The target is an HNH nuclease domain-containing protein from Corynebacterium, possibly just one domain of it.

Target sequence: MIIFKEIPGYSRYEVSNKGQVRRKEDGSLLEGGLSSQGYPKVKLTNEDGDRKDENVHVLEARAFYGVVPGGYVTHLNGNKTDNRLGNLRYVVSDPVQAQRAFQRALRERRPRAVRHGDGL

Starting nanobody, numbered sequentially along the chain: QVQLQESGGGLVQPGGSLRLSCTASESVFNAISLGWYRQISGKERELVARIRTSSGSTDYSDSVKGRFTITRDNTKNTVYLQMNSLKRGDTAVYYCNAGLRFGNIPLEIWGQGTQVTVSS

Backbone model:
């Protein structure tokens, strides 16, 4: 079953659990080829209007799993084009520290009024 | 902080045997898989053997089937790789790997690696 989720930082786009990227408005699929390292990529426009190249597996992991501070995304079977969600993993150096950092980041995901410093 | 500590590497003649050990720290106590990967010089890291902690089921790369055996000591949080009938092509750095979950987030942790050299 193919499920799409909004991509964090790219509210106009969604990514599927199989590595498809689409525009939310009309459902059109994006194709971007491979990076020099062999990862499927797309070019997206972020919420500030900047166009960026993004590796699909990173966008997918962020959308479905969330951001894991200090971690990077890899493919369990070593096939860089196999972006099924179950093939994606976060590599971390310290799982307890990573879990604590993720829990902290999750508690802070909702926007809060940022008090702009007055010189502090 | 070392989460996975490998030992048992060294120099061995073709046809010889080695046993690798990997001791996992308590922070990896909830691992769902433990295993071994290797990196042959000039190549990407590849799976050698993996064991699922819940079922004890094993998975081997084709290049090592029948020669290598992965086992786990549940009481010592340690996994072993018995390597028999070693060939020059088995020369590599061998890495311990742990797979674990935090909620639905799949995490991986790597050891520092131990060198195995098969040479006369």
């Amino acid at each position: 079953m193919i499920i799409f989720k909004e991509i964090p930082g790219y509210s106009r786009y969604e990514v599927s659990n199989k590595g498809q990227v689409r525009r939310k408005e009309d459902g059109s699929l994006l194709e971007g080829g491979l990076s020099s390292q062999g990862y499927p990529k797309v070019k997206l426009t972020n919420e500030d209007g900047d166009r960026k190249d993004e590796n699909v597996h990173v966008l997918e992991a962020r959308a479905f799993y969330g951001v894991v501070p200090g971690g990077y995304v890899t493919h369990l079977n070593g096939n860089k084009t196999d972006n099924r969600l179950g093939n994606l993993r976060y590599v971390v150096s310290d799982p307890v520290q990573a879990q604590r950092a993720f829990q902290r980041a999750l508690r802070e995901r909702r926007p809060r009024a940022v008090r702009h410093g007055d010189g502090l | 902080q070392v989460q996975l500590q490998e030992s048992g590497g060294g120099l061995v003649q073709p046809g010889g045997s080695l046993r690798l050990s990997c001791t996992a720290s308590e922070s990896v106590f909830n691992a769902i898989s433990l295993g071994w990967y290797r990196q042959i010089s000039g190549k990407e890291r590849e799976l050698v053997a993996r064991i699922r902690t819940s079922s004890g089921s094993t998975d081997y790369s084709d290049s090592v089937k029948g020669r290598f055996t992965i086992t786990r000591d549940n009481t010592k949080n340690t996994v072993y790789l018995q390597m028999n009938s070693l060939k020059r092509g088995d020369t590599a750095v061998y890495y311990c790997n742990a797979g674990l979950r935090f909620g639905n987030i799949p995490l991986e942790i790597w050891g520092q690696g131990t060198q195995v050299t098969v040479s006369s």

All structures and outcomes here are computed rather than measured, with each mutation's effect judged from a prediction of the complex.

The first variant makes two mutations in the binder's CDR3, F102P and L107I, and is predicted to bind more weakly than the starting design. In that design, the binder's F102 rests against target Q99, Q103 and the target's own F102, while binder L107 lies against target V92. The variant cannot be placed reliably on the target, so there are no new contacts to inspect. Proline removes an aromatic ring and restricts the backbone, which could disturb the loop, but either mutation may be responsible. The starting design remains the current lead.

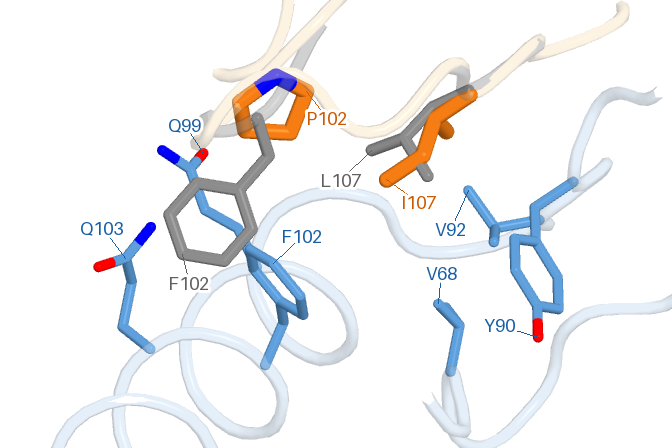
F102P and L107I near target V68, Y90, V92, Q99, F102 and Q103, with old side chains in gray, new ones in orange and target residues in blue. Each close-up shows one of several predicted models, with close polar atoms joined by dashes; a bond that most other predictions lack is treated as absent in the text.

With F102Y and I109L, both in CDR3, the modelled interface deteriorates. Tyrosine adds a hydroxyl to the ring that meets target Q99, F102 and Q103, and leucine shifts the branch point of a side chain that touches target V92 and P95. Both changes are conservative, yet the binder's position becomes uncertain, and the old contacts do not reveal why. The pair is dropped.

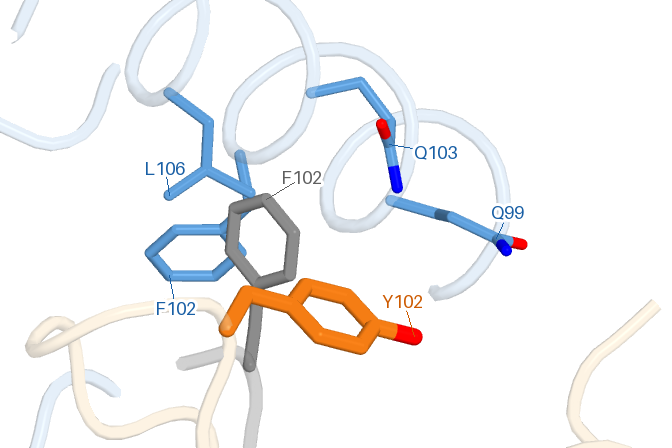
F102Y beside target Q99, F102, Q103 and L106.

Combining F102L with N104R in CDR3 leaves predicted binding about the same. The leucine keeps contact with target Q99 and F102, trading Q103 for A98. Binder N104 only grazes target F64 and Y65, whereas the longer arginine hydrogen-bonds to the backbone of F64. Binder F29 also comes to touch target Q99. An aromatic ring thus seems dispensable at position 102, and a new hydrogen bond does not guarantee a net gain. The current lead stays.

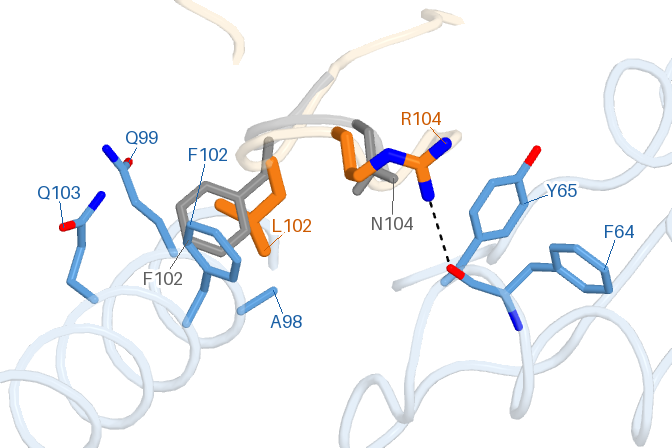
F102L and N104R with target F64, Y65, A98, Q99, F102 and Q103.

The variant carrying S27L in CDR1 and R50Y in CDR2 is expected to be a much weaker binder. Binder S27 only brushes target P95 and V96, binder R50 has no consistent contact, and the variant finds no dependable placement. Leucine might crowd the edge of the interface, or tyrosine might alter how the binder supports its loops, but such sparse contacts cannot settle it. Neither mutation is kept.

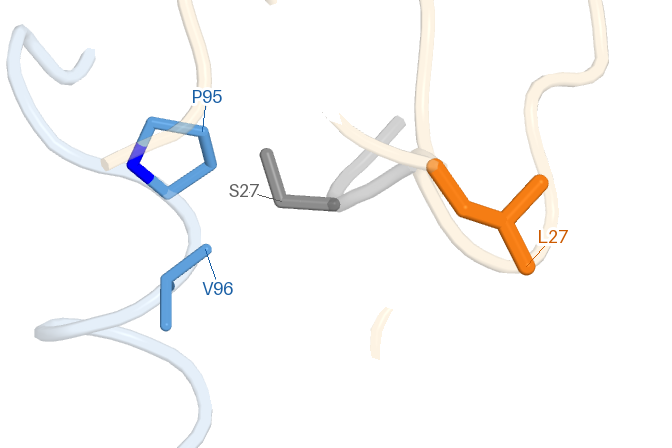
S27L next to target P95 and V96.

P106S, alone in CDR3, weakens predicted binding. The proline sits against target Y65 and R89, and its backbone hydrogen-bonds to the backbone of Y90, part of a target strand. With serine, the prediction no longer settles on a clear arrangement. Serine can in principle make the same backbone bond, so the likelier cost is the nonpolar surface that proline supplies, perhaps along with its rigidity. Proline is retained.

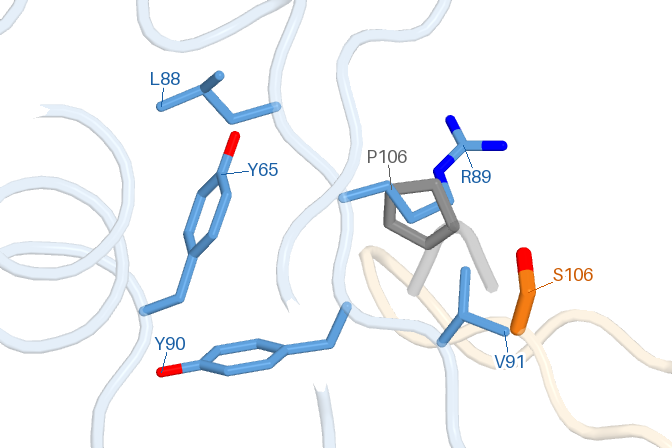
P106S alongside target Y65, L88, R89, Y90 and V91.

Pairing V28I in CDR1 with F102L produces no appreciable change in the modelled interface. Binder V28 has no lasting contact, and isoleucine just reaches target P95. Leucine at 102 again meets target A98, Q99 and F102. Elsewhere, binder L107 picks up target V68 and binder W110 picks up target V91, without overall benefit. Leucine has now been tolerated at 102 with two different partner mutations, but the current lead is unchanged.

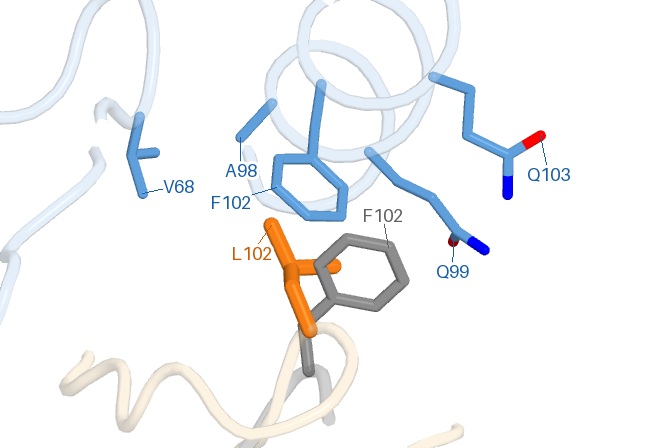
F102L among target V68, A98, Q99, F102 and Q103.

S27N in CDR1 and I109L in CDR3 give a variant expected to bind about as well as the current lead. Asparagine gives up the serine's faint contact with target P95 and V96, and leucine holds on to P95 but loses V92. Binder E108 gains contact with target L76, while framework residue Q3 leaves P95. These shifts may roughly cancel, and they suggest that I109L is not harmful in every setting. The pair is not carried forward.

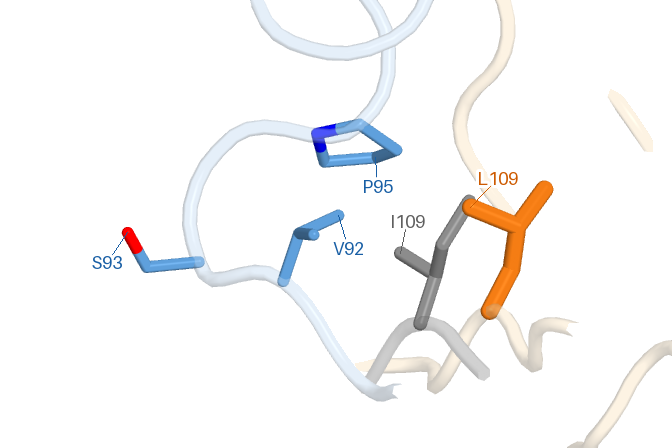
I109L near target V92, S93 and P95.

Under P106L, predicted binding holds roughly steady, although the binder takes up a different pose. The leucine touches target R89 and V91, where proline touched Y65 and R89, and its backbone now hydrogen-bonds to both Y90 and V92. Compared with the serine result, this suggests that nonpolar bulk is useful here. Because the binder has moved, however, leucine is not a like-for-like replacement, and the current lead keeps its proline.

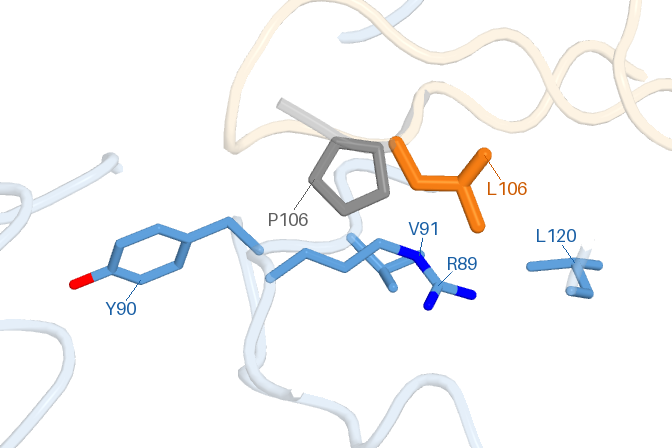
P106L with target R89, Y90, V91 and L120, the old binder overlaid on the new pose.

The CDR3 mutations N104L and E108Q together make the modelled interface deteriorate. Position 104 remains marginal, with leucine skimming only target Y65. Glutamine at 108 preserves the glutamate's contact with target R89 and its backbone hydrogen bonds to Y90 and V92. The contacts hardly change, but a negative charge beside the positive R89 disappears. That is a plausible cause, though N104L cannot be excluded. Both are discarded.

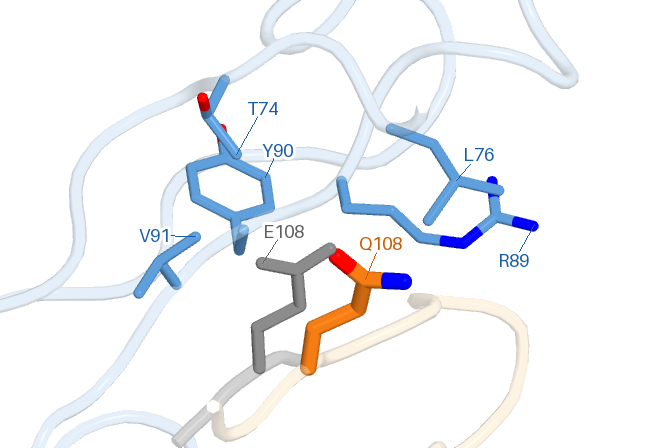
E108Q with target T74, L76, R89, Y90 and V91.

L107K is predicted to bind far more weakly. The leucine lies against target V92, close to V68 and Y90, and with lysine the complex has no well-defined arrangement. These surroundings are largely hydrophobic, so a long, charged side chain would probably give up water there without finding a compensating partner. The current lead stands.

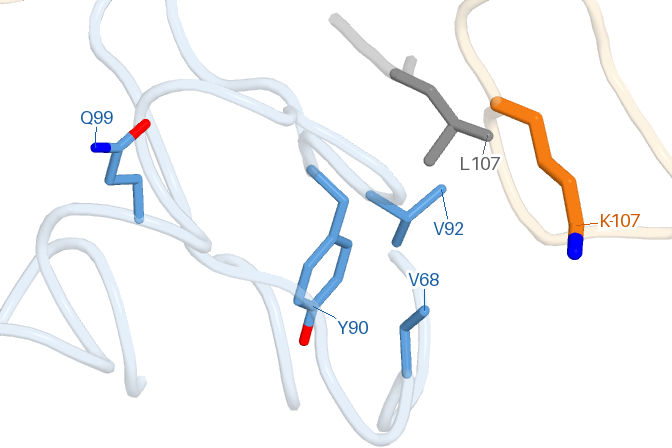
L107K facing target V68, Y90, V92 and Q99.

L107V is predicted to bind far more tightly. Although smaller than leucine, valine keeps target V92 and adds Y90. Other binder residues gain contacts too: F102 with target V68, I105 with G66, and W110 with V91. Valine branches at its beta carbon and favors an extended backbone, which suits a position between residues 106 and 108, both hydrogen-bonded to the target strand. Its compactness may also let the loop sit closer. Isoleucine is beta-branched too, but it is larger and came with F102P, so it is no clean comparison. This variant becomes the current lead.

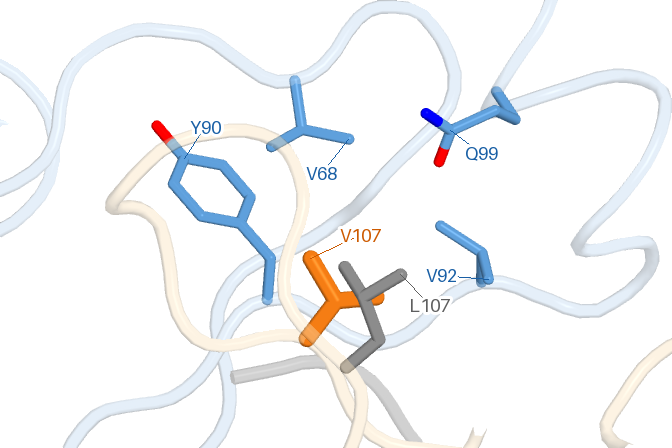
L107V facing target V68, Y90, V92 and Q99.

Adding V28F and F102V to the new lead yields what is expected to be a much weaker binder. In CDR1, phenylalanine loses the light touch that V28 now has on target P95. In CDR3, the lead's F102 spans target V68, A98, Q99 and F102, but valine no longer reaches V68, and binder I105 loses target G66. Part of the packing that arrived with L107V is therefore undone. Valine may be too short for position 102, though the bulky F28 could share the blame. The pair is rejected.

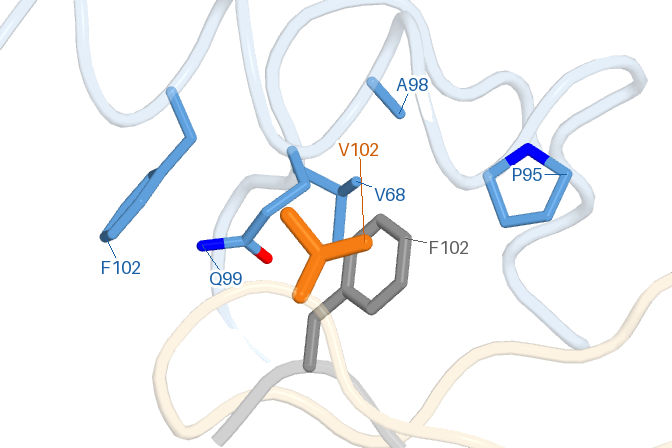
F102V with target V68, P95, A98, Q99 and F102.

The modelled interface is essentially unchanged by S27A with F102Y. Alanine grazes target P95 and V96 just as serine does. Tyrosine keeps the ring's contacts with target V68, A98, Q99 and F102, and adds a hydrogen bond to the backbone of P95, which may only repay the cost of taking its hydroxyl out of water. Since F102Y fared worse alongside I109L in the starting design, its effect seems to depend on context. The current lead is kept as it is.

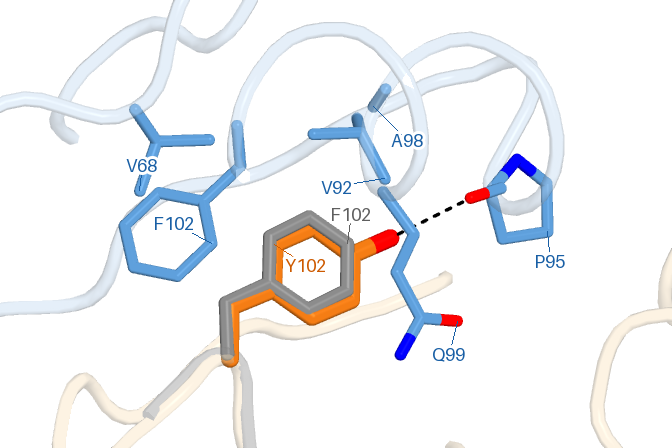
F102Y with target V68, V92, P95, A98, Q99 and F102.

With L100F and N104F in CDR3, the modelled interface improves. Binder L100 only brushes target P95, whereas phenylalanine settles against it, and binder S27 also makes firmer contact with P95. At 104, the lead's asparagine has no consistent contact, and phenylalanine lightly touches target F64 and Y65. Aromatic rings pair well with proline, making F100 the more obvious explanation, but neither mutation is tested alone. Both enter the current lead.

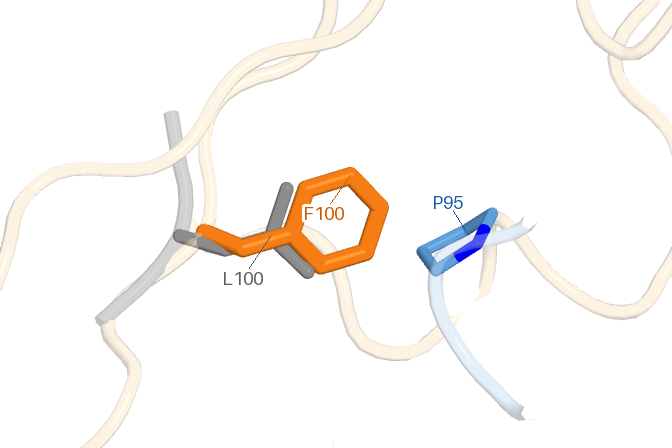
L100F beside target P95.

V107T makes little difference to predicted binding. Threonine has nearly the shape of valine, with a hydroxyl in place of one methyl group, and it touches the same target residues, Y90 and V92. This supports the inference that a compact, beta-branched shape matters more at 107 than being entirely nonpolar. Valine stays in the current lead.

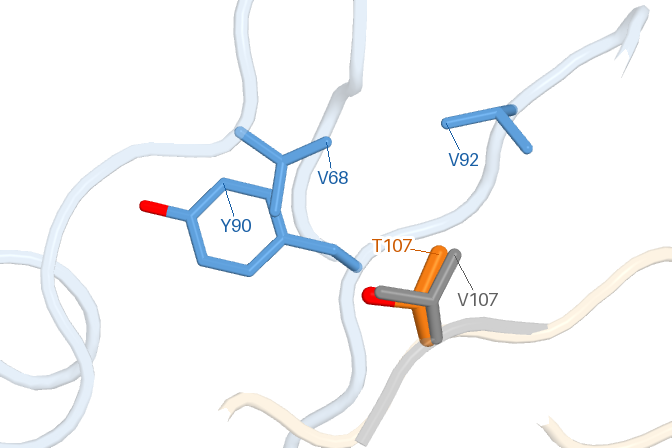
V107T near target V68, Y90 and V92.

G99S and E108D, both in CDR3, give a variant expected to be a stronger binder. The glycine has no regular contact, while serine hydrogen-bonds to target R89. In the current lead, E108 already forms a salt bridge with R89, and the shorter aspartate preserves it along with the backbone hydrogen bonds to target Y90 and V92. Framework residue R45 loses a hydrogen bond to the backbone of target H75. The gain may come from the serine's new bond, a less flexible salt bridge, or both. Both mutations are carried forward.

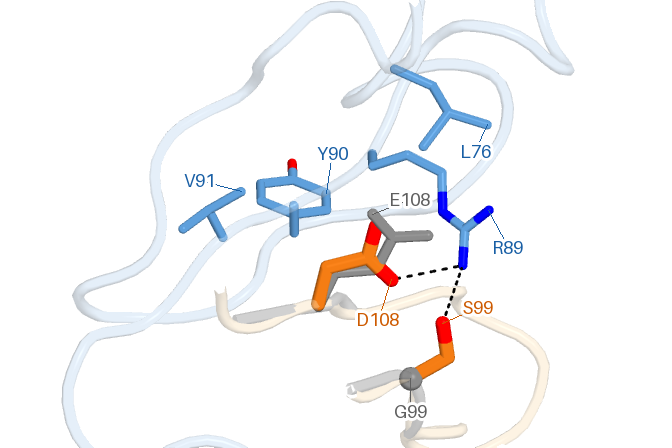
E108D and G99S with target L76, R89, Y90 and V91.

That variant is the best design overall, differing from the start by G99S, L100F, N104F, L107V and E108D. It is predicted to bind far more tightly than the starting nanobody, and its interface is modelled with confidence.

Final sequence: QVQLQESGGGLVQPGGSLRLSCTASESVFNAISLGWYRQISGKERELVARIRTSSGSTDYSDSVKGRFTITRDNTKNTVYLQMNSLKRGDTAVYYCNASFRFGFIPVDIWGQGTQVTVSS

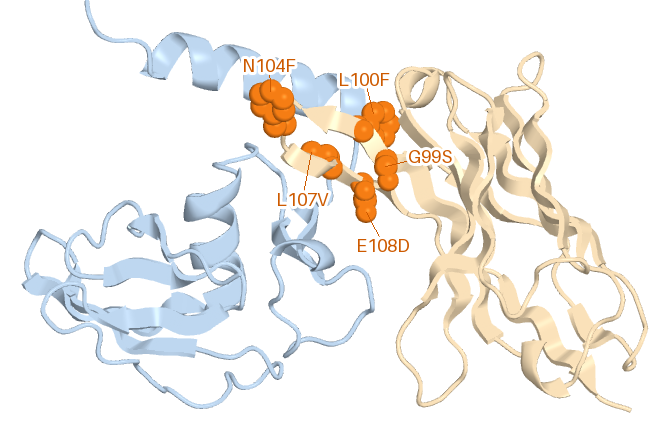
The whole final complex, with the target in pale blue, the binder in pale orange and side chains that differ from the start as orange spheres.

Against this target, the predictions favor a CDR3 that runs along target residues R89 to V92, held by backbone hydrogen bonds from binder positions 106 and 108. Proline at 106 suits this pose, and 107 does best with a small beta-branched residue, valine or threonine. Target R89 appears to favor an acidic residue at 108 and a hydrogen-bonding partner such as serine at 99, although those mutations were never isolated.

Around that core, the favored side chains are mostly hydrophobic. Binder I105 covers target Y65, V68, Y90 and F102, and a sizeable residue at binder 102, phenylalanine or in some settings leucine or tyrosine, lies against the helix bearing A98 and Q99. Binder F100 and I109 meet target P95, while F104 stays peripheral. The framework also contributes, with Y37 and W110 against target L76, and E44 and R45 hydrogen-bonding to target N77, though those positions were not varied.

The predictions most clearly disfavor lysine at 107 and serine at 106. With less certainty, since each came with another mutation, they also argue against proline or valine at 102, removing the charge at 108, and the bulkier substitutions S27L, V28F and R50Y.